User: The target is a phosphopantetheine-binding protein from Gammaproteobacteria, possibly just one domain of it.

Target sequence: TRALGECRHEPSAEEPLEAHEQALAECLEAVLKRPVRRREASFFSLGGDSLLATRLLAGIRERFGVRLGMADFYRQPTLAGLARHLQAQTVEIEETQLEEGVL

Starting minibinder: DDDEELTEEDKRLVTSFAIELADEADDDDDELKKGIKSGIKILKGSMSSEEARALLEEALDELDDENPDFDKIKEILEEFKGII

All structures and binding outcomes here are predictions from modeled complexes, not measurements.

Does a binder with F17Y and L21Y, both in its first helix, outperform the starting design?

Advisor: No, it is predicted to underperform. Binder F17 originally rests against target T54, R61 and M70, and L21 against M70, A71 and Y74. The variant has no reliable placement. Its two new hydroxyls may suit these largely nonpolar contacts poorly, though either mutation could be responsible. The starting sequence remains the working design.

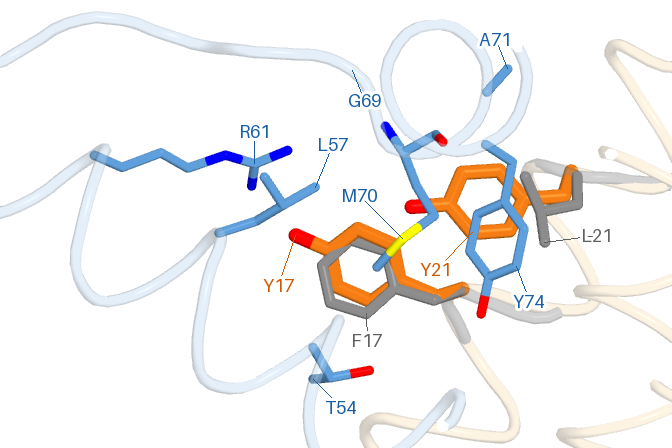
F17Y and L21Y, laid onto the earlier design's pose near target T54, M70, A71 and Y74, with old side chains gray, new ones orange and target residues blue. Throughout, dashed lines are the polar contacts of just the one model drawn; only those that persist from model to model count as bonds in the text.

User: Is the binder worse after V14Y and L21K, also in helix 1?

Advisor: Yes, it is predicted to bind far worse, so both are dropped. Binder V14 sits against target L51, and the variant's position on the target is uncertain. Tyrosine may crowd that spot, while lysine would bring a charge to the hydrophobic patch that L21 covers.

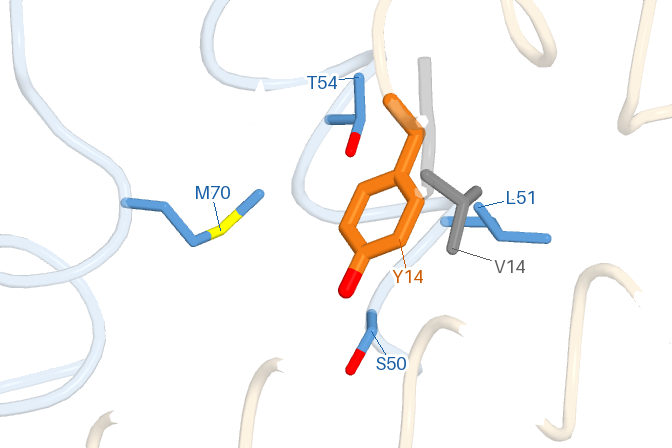
V14Y with target S50, L51, T54 and M70.

User: Hypothetically, would L21F with L32F, in helix 2, make binding worse or better?

Advisor: Worse, by prediction, and the working design stands. Both binder leucines contact target A71, with L32 also reaching R75. The phenylalanine variant yields no trustworthy complex. Since the mutations preserve hydrophobicity, size or shape is the likelier problem.

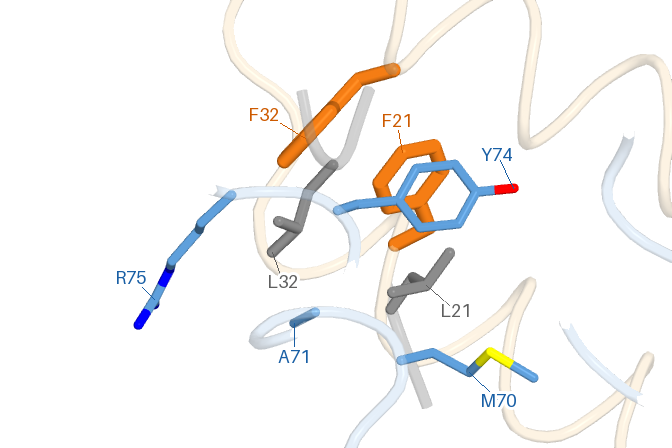
L21F and L32F with target M70, A71, Y74 and R75.

User: Is a variant with V14L and, in helix 2, E31I predicted to bind more strongly?

Advisor: Yes, it appears to bind more strongly and becomes the working design. Binder L14 lies against target S50 and T54, whereas valine met L51. E31 only grazed target Y74 and R75, but I31 settles against Y74. A nonpolar side chain plausibly suits that aromatic ring, although the two mutations share the credit.

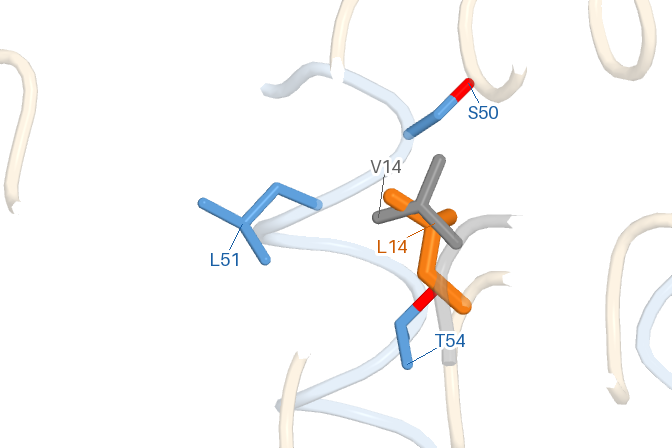
V14L with target S50, L51 and T54.

User: Should I expect a boost from E5R, in the binder's opening loop, with F17I?

Advisor: No, expect a decline, so neither is kept. Binder F17 now contacts target T54, L57 and M70, and isoleucine loses L57. E5 has no lasting contact, while R5 brushes target R55. Reduced packing or the meeting of two positive charges could explain the result.

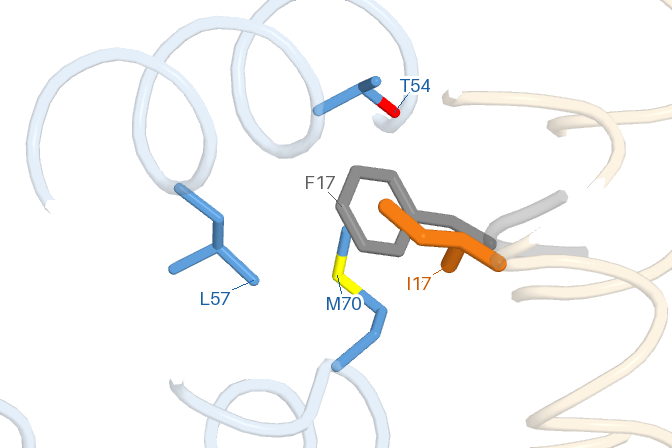
F17I with target T54, L57 and M70.

User: State whether L21F with L32M is favorable or unfavorable for binding.

Advisor: Unfavorable in the prediction, and both leucines stay. Binder F21 keeps target M70 but gives up A71 and Y74, while M32 keeps A71 but gives up R75. The leucines seem to fit this surface more fully than these other hydrophobic shapes.

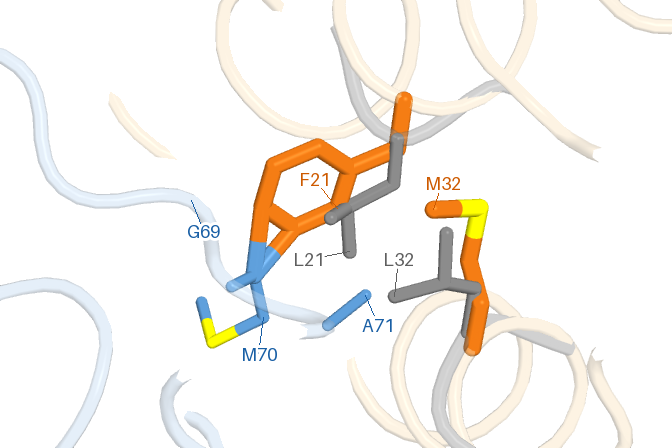
L21F and L32M with target G69, M70 and A71, the old binder laid onto the new pose.

User: Does a variant with E4G, in the opening loop, and L32D outperform the working design?

Advisor: No, it is predicted to underperform badly and is set aside. Binder E4 forms a salt bridge with target R55, which glycine cannot make. Aspartate would replace L32's nonpolar contact with target A71 and R75 with a short, charged group. The variant has no dependable pose, so these explanations are tentative.

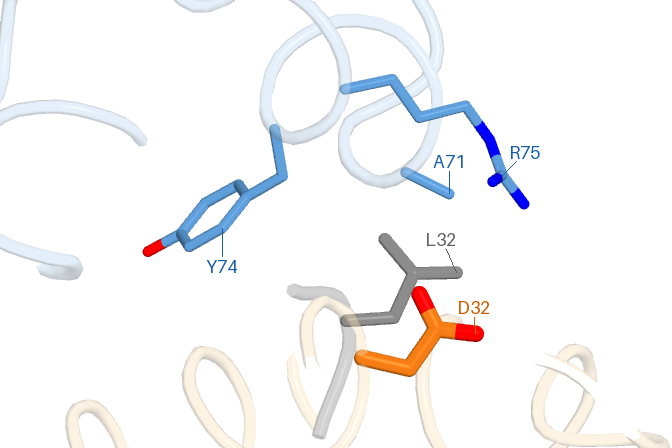
L32D with target A71, Y74 and R75.

User: Is the binder worse after E20Q in helix 1 and S38R in helix 2?

Advisor: Yes, predicted binding is much worse, and the working design is unchanged. Binder E20 only skims target G69 and M70, while S38 hydrogen-bonds to target S50. The variant cannot be placed with confidence. Arginine may be too long for serine's close polar contact, but E20Q could also contribute.

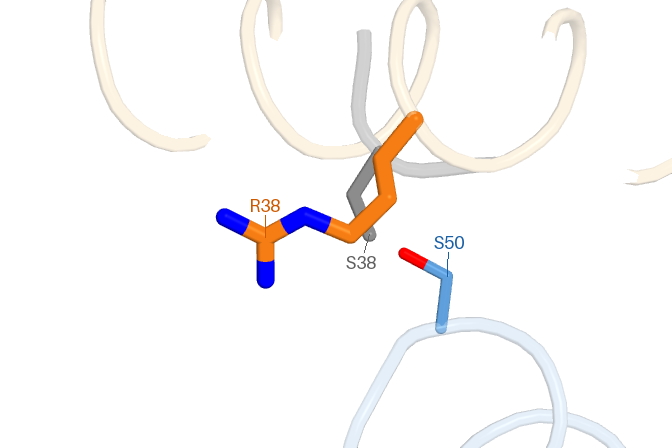
S38R with target S50.

User: Would L6M, in the opening loop, with F17N make binding worse or better?

Advisor: Better, according to the prediction, and both are carried forward. Binder M6 contacts target L51 just as leucine did. N17 loses phenylalanine's contact with target L57, keeps M70 and gains a hydrogen bond to T54. Isoleucine also lost L57 but could not bond to that hydroxyl, so a compact polar group may suit this position. M6's share is unresolved.

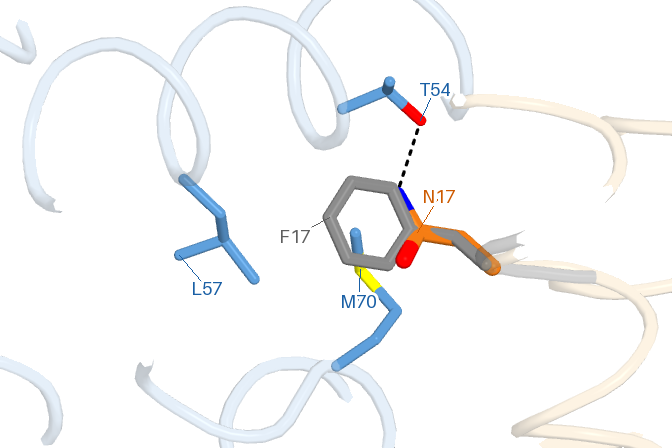
F17N with target T54, L57 and M70.

User: Is the E20S and L32A variant predicted to bind more strongly?

Advisor: No, it appears to bind far more weakly and is discarded. In the working design, binder E20 now hydrogen-bonds to the target's M70 backbone, and L32 contacts A71, Y74 and R75. Neither smaller replacement holds a contact, probably for lack of reach. The salt bridges from binder E24 and D29 to target R75 also disappear.

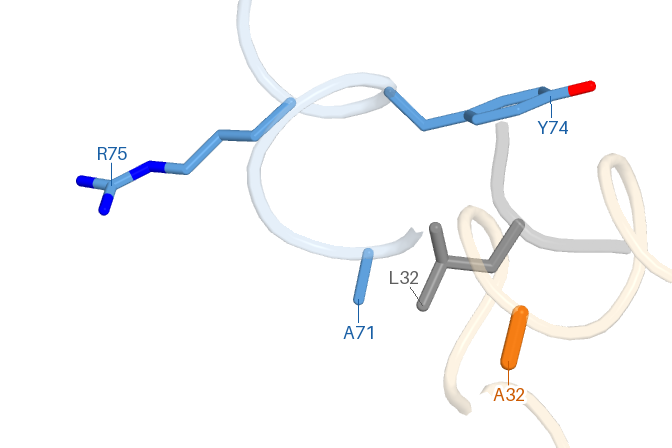
L32A with target A71, Y74 and R75.

User: Should I expect E24N in helix 1 and G39S in helix 2 to boost binding?

Advisor: Yes, a boost is likely, and this becomes the working design. Binder N24 retains the contact with target A71 but lacks E24's salt bridge to R75. G39 makes a backbone hydrogen bond with target S50, whereas S39 only grazes it. These contacts do not explain the gain.

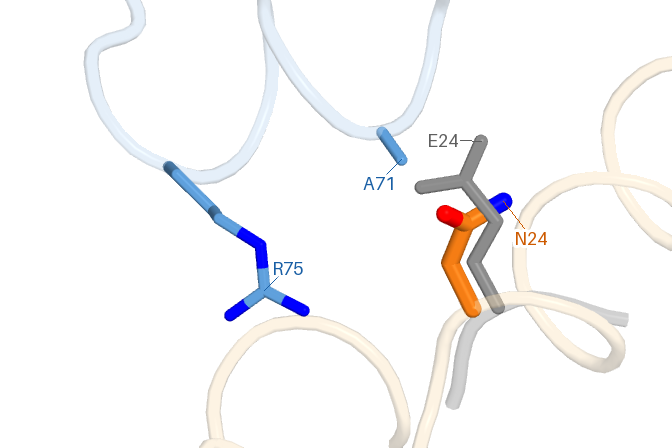
E24N with target A71 and R75.

User: Is E20N with S38D favorable or unfavorable?

Advisor: Favorable in the prediction, so both are adopted. Binder E20 lies against target G69 and M70 and hydrogen-bonds to the backbone of M70 and A71; N20 keeps only the A71 bond. D38 preserves serine's hydrogen bond to target S50, adds one to its backbone and nestles against it. A short carboxylate plausibly suits this spot at the start of a target helix, where backbone NH groups are often free, though its effect is not isolated.

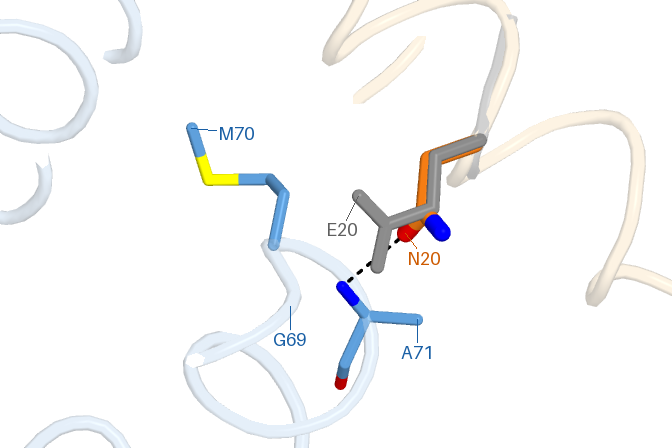
E20N with target G69, M70 and A71.

User: Does a variant with S16E in helix 1 and K34G in helix 2 outperform the working design?

Advisor: No, they are predicted to perform alike, and the mutations are not kept. Neither binder position engages the target consistently before or after, which may be why the charge changes matter so little.

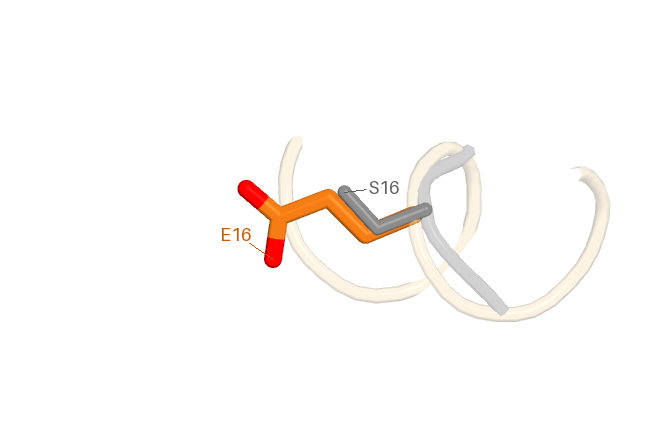
S16E, with no target residue close enough to draw.

User: Is the binder worse after N20E and N24V?

Advisor: Yes, it is predicted to bind worse, so the asparagines remain. Restoring glutamate at binder position 20 moves the hydrogen bond from the target's A71 backbone to that of M70. V24 scarcely reaches A71, which N24 rests against. Both mutations loosen the hold on A71, a possible reason for the decline.

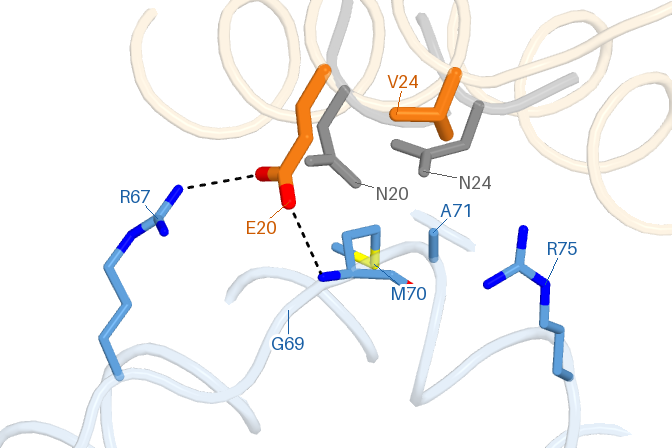
N20E and N24V with target G69, M70, A71 and R75.

User: Hypothetically, would D2Q in the opening loop and G35Y in helix 2 make binding worse or better?

Advisor: Much worse, by prediction, and neither is retained. Binder position 2 makes no stable contact either way. G35 lightly touches target S50 and Y74, while Y35 presses against F44 and Y74. Meanwhile, binder N20 and N24 lose their contacts with A71, and D38 loses its bond to the S50 backbone. The ring probably wedges the surfaces apart where glycine lets them approach.

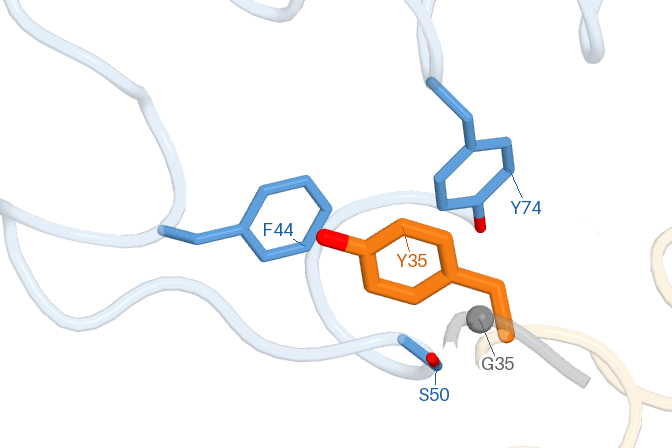
G35Y with target F44, S50 and Y74.

User: Is the L14Y and D38Q variant predicted to bind more strongly?

Advisor: No, it appears to bind much more weakly, so the working design stands. Binder L14 now contacts only target S50. Y14 reaches S50, L51 and T54, hydrogen-bonding to S50 and the L51 backbone, and Q38 keeps the same kinds of contact as D38. However, binder I42 comes away from target D49, S50 and L51. The larger side chains may displace it, so local gains can come at a neighbor's expense.

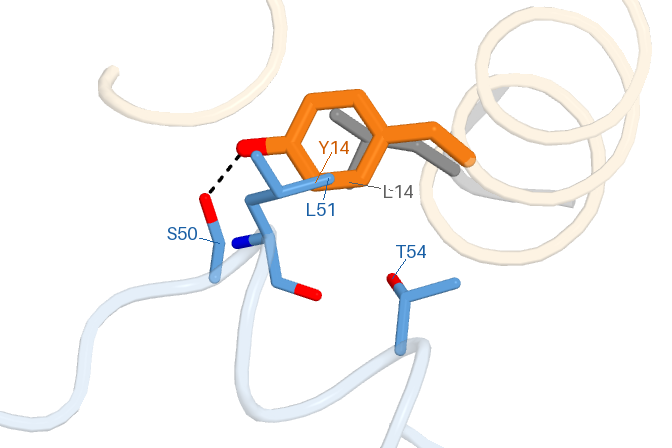
L14Y with target S50, L51 and T54.

User: Should I expect a boost from D28K and N67H, both in binder loops?

Advisor: No, expect essentially no change, and neither is carried forward. Old and new residues alike lack a sustained target contact, consistent with these positions contributing little to the interface.

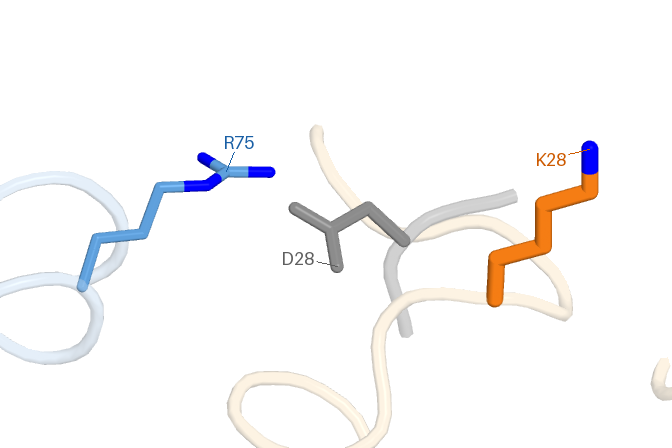
D28K with target R75.

User: State whether E5Y with D61N, in helix 3, is favorable or unfavorable.

Advisor: Neither; it looks neutral in the prediction, and the working design stays. Binder E5 just brushes target R55, while Y5 makes a backbone hydrogen bond with it, to no evident benefit. Position 61 has no regular target contact with either residue.

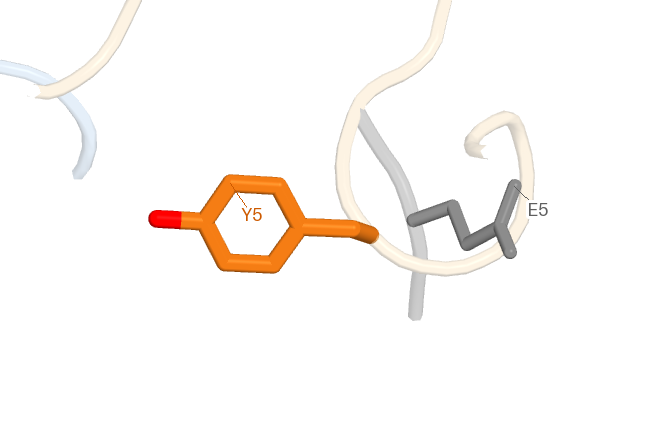
E5Y, with no target residue close enough to draw.

User: Which design is best overall, and what does this target want from a binder?

Advisor: The best is the working design carrying L6M, V14L, F17N, E20N, E24N, E31I, S38D and G39S. It has a confidently modeled interface and is predicted to bind far better than the start.

Final sequence: DDDEEMTEEDKRLLTSNAINLADNADDDDDILKKGIKDSIKILKGSMSSEEARALLEEALDELDDENPDFDKIKEILEEFKGII

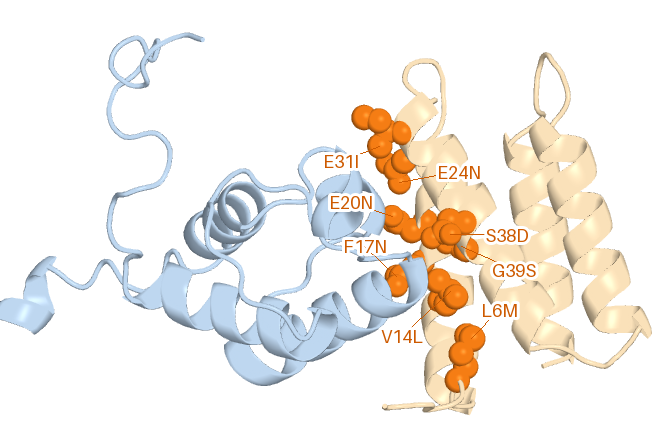
The whole final complex, with the target pale blue, the binder pale orange and side chains that differ from the start as orange spheres.

The predictions favor medium-sized aliphatic side chains against two target patches. Binder L21, I31 and L32 cover the one formed by M70, A71, Y74 and R75, while M6, L14 and I42 cover the one around S50 and L51.

Alongside these, they favor short polar residues. Binder N17 hydrogen-bonds to target T54, N20 to the A71 backbone, and D38 and S39 to S50. Binder N24 rests against A71, and D10 forms a salt bridge with target R55.

Every mutation comes in a pair, so individual preferences are inferences. Still, the predictions argue against aromatic rings at binder positions 14, 21, 32 and 35, charge at 21 or 32, shrinking L32, and long side chains at 38. They favor keeping glycine at 35 and distrusting added bulk that wins new contacts while displacing existing ones.